Side-chain swaps in a minibinder against a Paenibacillus deaminase

The target was the zinc-binding region of a cytidine and deoxycytidylate deaminase from Paenibacillus.

Target sequence: MMYIEEVLKLAVELADENEQSGRGGRYGAVLMMNGIIIATGTNDVTRNCDPTAHAEIQAIRTACHTLKITELKDCEMYASDEPCPMCMSAIRWSGINRIYYARPSEPGFQTEWNERAVFASLHPME

Starting binder sequence: LEAFIREAKKLFSEEEAEELIKELIEEEEESRKEGDSEEEVRIKFNRLMAKFIIRKQEEEEEENQ

Folding the sequences together gives this model.
């Protein structure tokens, strides 16, 4: 778990590259299973003409397709930005154990759908 | 190392997995010479995993013209 910051940096790098490429928004996600990166995702909403093709959704789809599985219960997700309600529901639906993100949304938002969600930030307090 | 080789074989084609495994083995050997901690080695292994995963995804996107 002490490598959370390094993996979050990778998710942010993916987000920056995605924006520069013109594929979609500045969002990236990395999925780890038992400490090993198994998939990544970026926002492909515009490229795929799919309003649900968020980075988190793409990472889930890729991992499940590649590994031929339908549950991700030994996985942790690392996102560049706080997942939206759609993505948070998908994370829960897939069974992902924890979620970390580098950039939280506004104060007072719902960060946890259940106790498995964990917040982490690269921004210092104050 | 053994867990990363196992996952590489699940994630990639035989050719891609062989290439990644070679790089993982070389990285472990260099890290041992450098005196890297187990945690530092895992970070380097995961950077290799990400490199190959991203490359594979870009190749698949090109094929799905």

The structures and binding effects described here, however plausible, were computed rather than measured.

The first variant swapped A to E at position 3 and Q to N at position 57. Its predicted complex with the target was tighter than that of the starting design. Position 3, in the binder's first helix, only grazed target I36 either way. In the third helix, however, the shorter N57 hydrogen-bonded to target T40, which Q57 had merely brushed, and this plausibly explained the gain. Binder R42 also gained a hydrogen bond to the backbone of target G35. The variant became the incumbent.

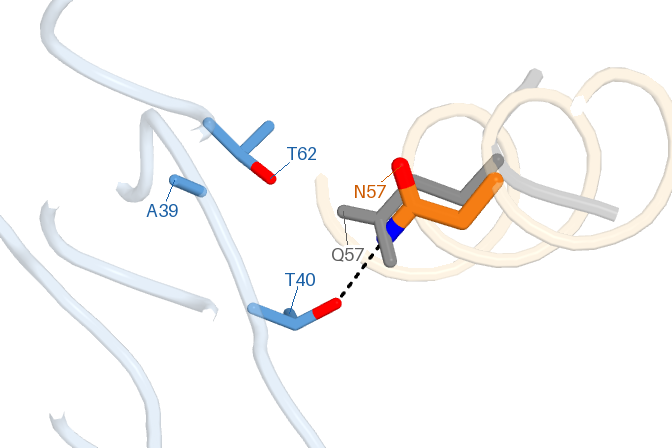
Q to N at position 57 near target A39, T40 and T62, with the old side chain gray, the new one orange and target residues blue. Each close-up shows one of several predicted models, with close polar atoms joined by dashes; only those that persist from model to model count as bonds in the text.

The variant with F to L at position 45 and I to V at position 54 seemed, when modelled, about as good a binder as the incumbent. Position 45 made no lasting target contact in either form. I54 had rested against target L14, whereas the smaller valine only skimmed L14 and T40, apparently at little cost. The incumbent stayed.

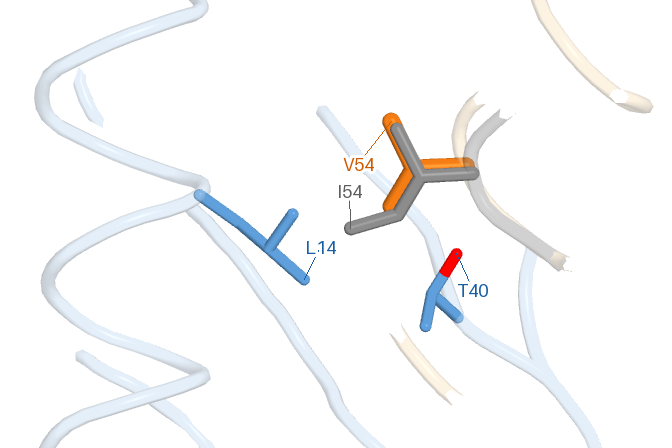
I to V at position 54, beside target L14 and T40.

Swapping L to F at position 11 and E to K at position 62 weakened predicted binding. L11, in the first helix, lay against target I38 and L67, and the phenylalanine reached T66 as well. Position 62 stayed clear of the target. The contacts did not explain the decline, though ring bulk or the charge reversal may have contributed.

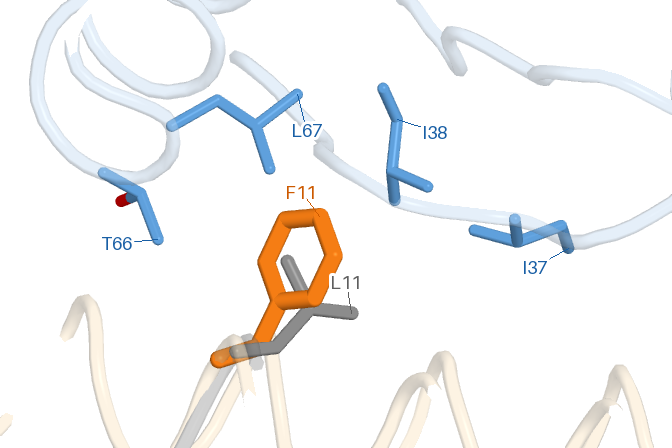
L to F at position 11, among target I37, I38, T66 and L67.

Grafting L to Y at position 11 and E to S at position 61 onto the incumbent loosened its computed grip. Tyrosine touched the same target residues as phenylalanine had. Near the end of the third helix, E61 had formed salt bridges with target R23 and R47, while the short, neutral serine hardly reached D44 and R47. Either the ring or the lost pairing could have been responsible.

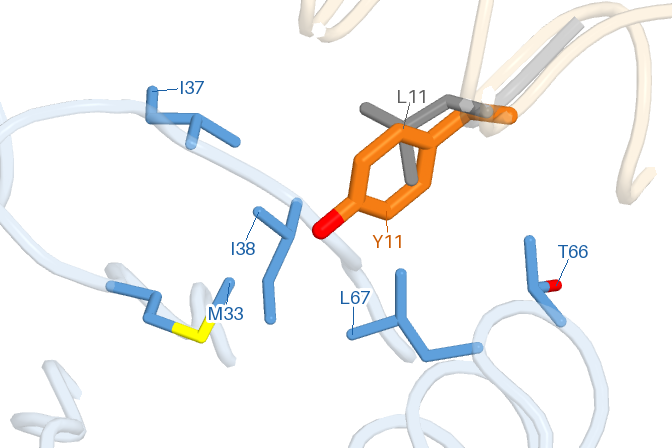
L to Y at position 11, among target M33, I38, T66 and L67.

The model suggested that R to N at position 42 with E to Y at position 61 left affinity higher than before. N42 gave up the hydrogen bond to target G35. Y61 forfeited the glutamate's salt bridges but still lay against target R47, and it removed a negative charge from beside target D44. Meanwhile, binder E58 paired with target R47, and N57 gained a hydrogen bond to the backbone of target T40. Aromatic rings pack well against arginine, so tyrosine may have suited this mixed-charge patch while leaving the ion pairing to E58. This variant became the incumbent.

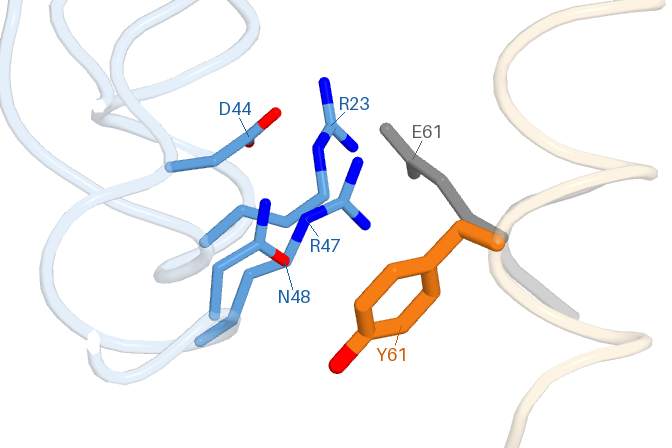
E to Y at position 61, near target R23, D44, R47 and N48.

With R to N at position 47 and M to V at position 49, the complex was predicted to be looser than the incumbent's. The binder's R47 had formed a salt bridge with target E13, which asparagine did not replace. M49 had leaned on target I36, whereas valine only brushed I37. Both long side chains probably supplied useful reach. N57 also lost its bond to the target backbone.

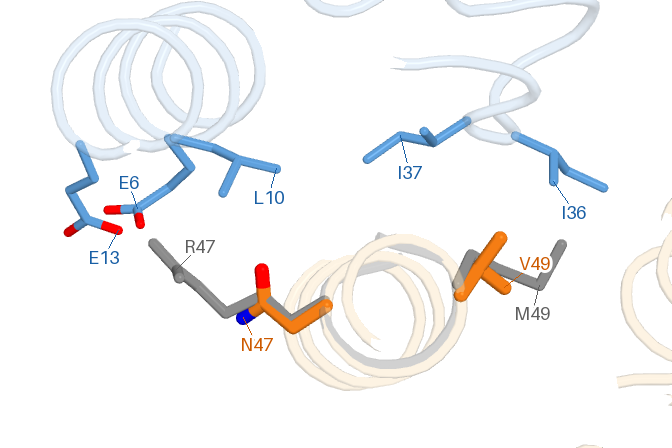
R to N at position 47 and M to V at position 49, with target E6, E13, I36 and I37.

The variant combining L to F at position 11 with E to A at position 58 appeared a much weaker binder in the model. F11 again added contact with target T66, but alanine could not keep the salt bridge to target R47, and the backbone bond of N57 disappeared. The drop exceeded that of the earlier F11 variant, pointing toward E58, although the backgrounds differed.

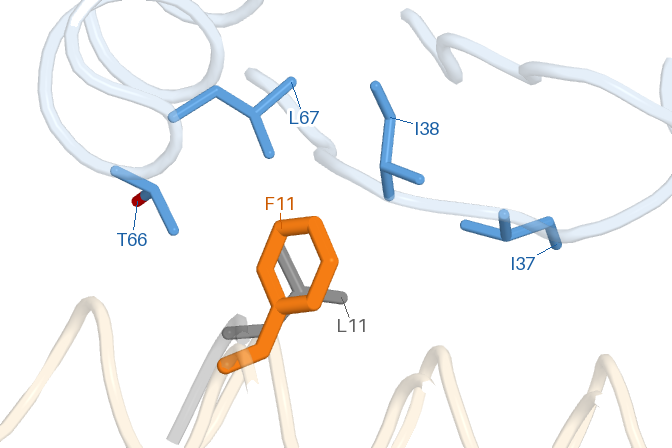
L to F at position 11, shown with target I37, I38, T66 and L67.

Swapping K to L at position 10 and A to S at position 50 reduced computed binding. Old and new residues alike made only glancing contact, position 10 with target T66 and L67, and position 50 with target L10 and I37. A hydroxyl may have been unwelcome beside those nonpolar residues, and N57 again lost its backbone bond, but the cause remained unclear.

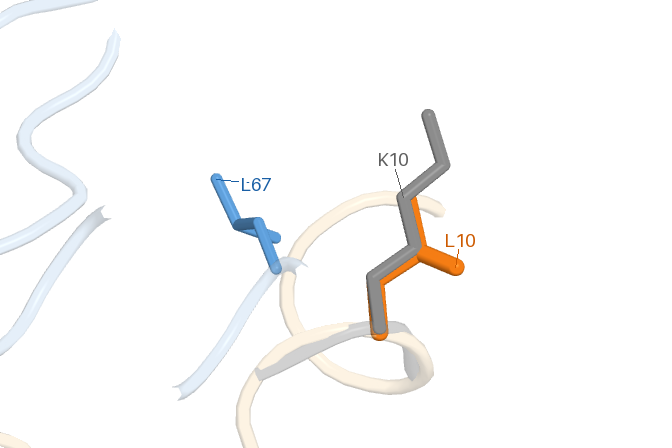
K to L at position 10, next to target L67.

Introducing E to L at position 3 and E to Y at position 58 greatly loosened the predicted grip. Position 3 still only grazed target I36. Y58 settled against target R23, abandoning the salt bridge to target R47. As with alanine, the loss of the acid at position 58 seemed the likelier cause.

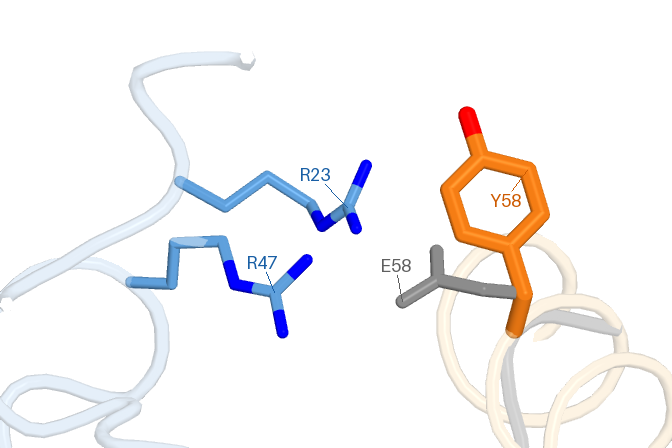
E to Y at position 58, with target R23 and R47.

Modelling put affinity lower after I to V at position 43 and A to S at position 50. I43, in the third helix, had nestled against target Y3 and E6, and valine, one carbon smaller, held neither. S50 remained marginal, and the backbone bond of N57 was absent. The lost packing offered an explanation, but S50 had appeared in a weaker variant before.

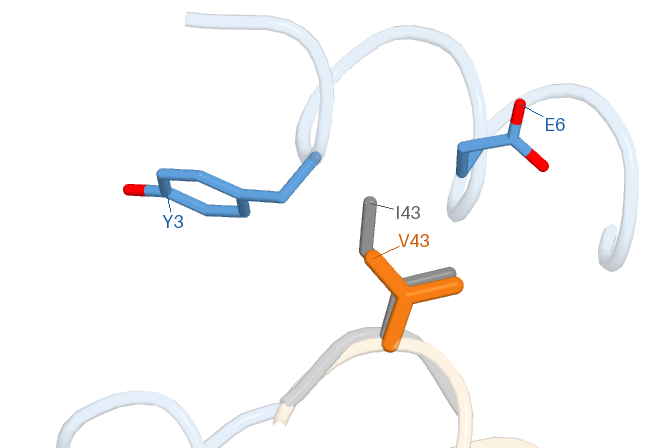
I to V at position 43, facing target Y3 and E6.

The binder bearing I to N at position 43 and I to V at position 53 formed a looser predicted complex. The polar N43 scarcely met target Y3 and E6. I53 had spanned the target strand from I37 to T40, while valine covered only A39 and T40. Both sites seemed to benefit from isoleucine's larger nonpolar surface, though their shares could not be separated.

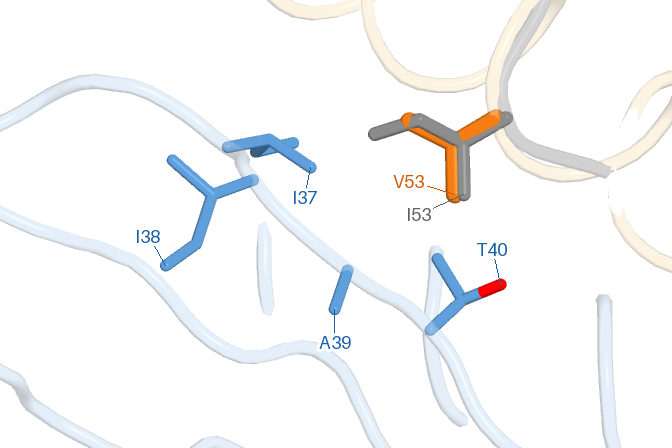
I to V at position 53, over target I37, I38, A39 and T40.

The variant with I to E at position 53 and N to S at position 57 was modelled as a far weaker binder. E53 hydrogen-bonded to the side chain and backbone of target T40 but left I37 and I38, and S57 lost its hold on the target. The binder shifted, breaking the contacts of I43 with target Y3, M49 with target I36 and E58 with target R47. New polar bonds apparently could not repay the lost hydrophobic cover and the lost asparagine.

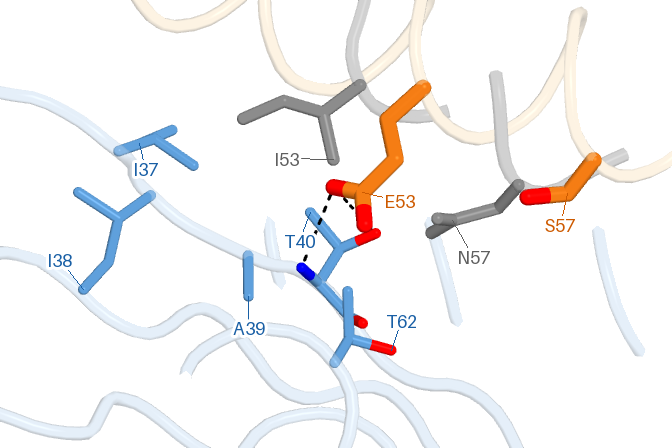
I to E at position 53 and N to S at position 57, with target I37 through T40 and T62.

Swapping E to Y at position 3 and Y to D at position 61 weakened modelled binding. The binder's Y3 remained peripheral, near target I36. D61 formed a salt bridge with target R47 but sat close to the like-charged D44. The salt bridges of binder E58 and R47 vanished, as did the backbone bond of N57, suggesting that the new ion pair came at the expense of a better arrangement.

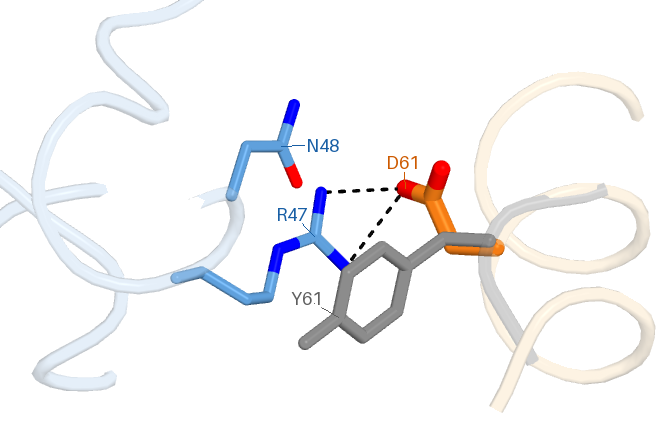
Y to D at position 61, beside target R47 and N48.

Grafting on E to M at position 7 and Y to E at position 61 slackened the computed grip. M7 added target I38 to the I36 contact that E7 had made. E61 recovered its salt bridges to target R23 and R47, along with its closeness to D44, while E58 lost its partner and N57 its backbone bond. This echoed the aspartate variant and supported tyrosine at position 61.

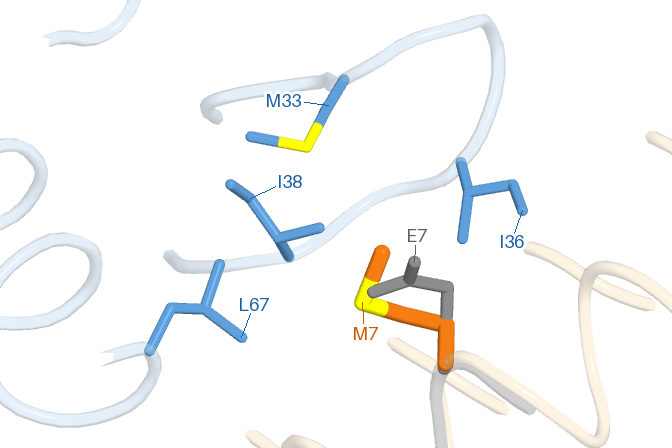
E to M at position 7, near target M33, I36, I38 and L67.

The model indicated lower affinity with E to Q at position 7 and E to G at position 58. Q7 kept the contact with target I36. Glycine removed the salt bridge to target R47 and tends to destabilize helices, making it the likelier cause. Binder R47 also parted from target E13, and N57 from the backbone of target T40.

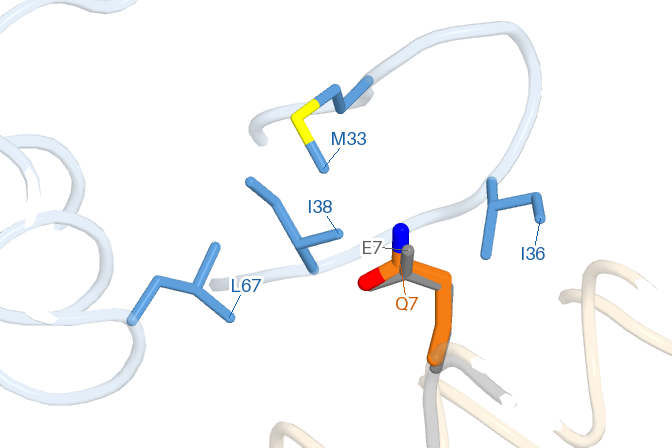
E to Q at position 7, near target M33, I36, I38 and L67.

With F to D at position 4 and I to E at position 54, the predicted complex was much looser. F4 had covered target I36, which aspartate did not hold, and binder F45 replaced M49 against that residue. E54 kept contact with target L14 and gained a hydrogen bond to T40. Placing charges at these nonpolar sites probably cost more than that bond returned.

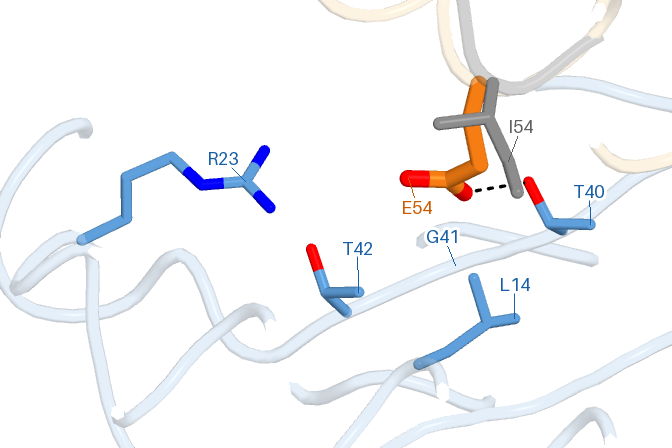
I to E at position 54, near target L14, R23 and T40.

The best design thus carried A to E at position 3, R to N at position 42, Q to N at position 57 and E to Y at position 61. It was predicted to bind far better than the starting design, with a confidently modelled interface.

Final binder sequence: LEEFIREAKKLFSEEEAEELIKELIEEEEESRKEGDSEEEVNIKFNRLMAKFIIRKNEEEYEENQ

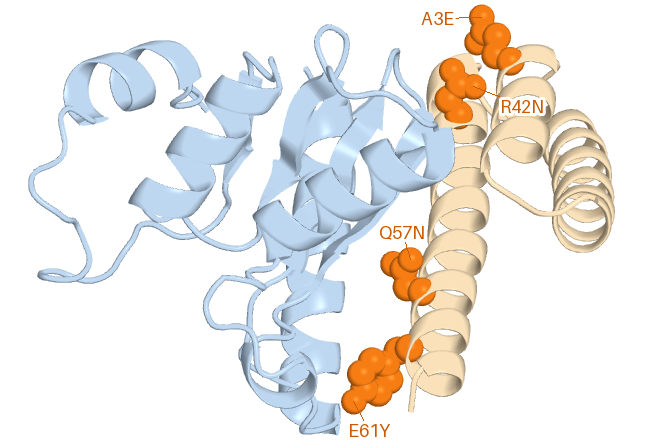
The final complex, with the target pale blue, the binder pale orange and the side chains that differ from the start as orange spheres.

Since the swaps came in pairs, individual preferences remained inferences. The predictions favored nonpolar cover for the target strand from I36 to T40, supplied by binder F4, L11, M49 and I53, with E7 alongside. They also favored isoleucine at position 43 against target Y3 and E6, and an aliphatic residue at position 54 by target L14, where valine appeared tolerable.

The favored polar partners were N57 for the side chain and backbone of target T40, arginine at binder position 47 for target E13, and E58 with an aromatic Y61 for target R47. Binder N46, never varied, hydrogen-bonded to the backbone of target G35 and I37. The predictions argued against rings at position 11, smaller residues at positions 43, 49 and 53, acids at positions 4, 53, 54 and 61, serine at position 50, and giving up the glutamate at position 58.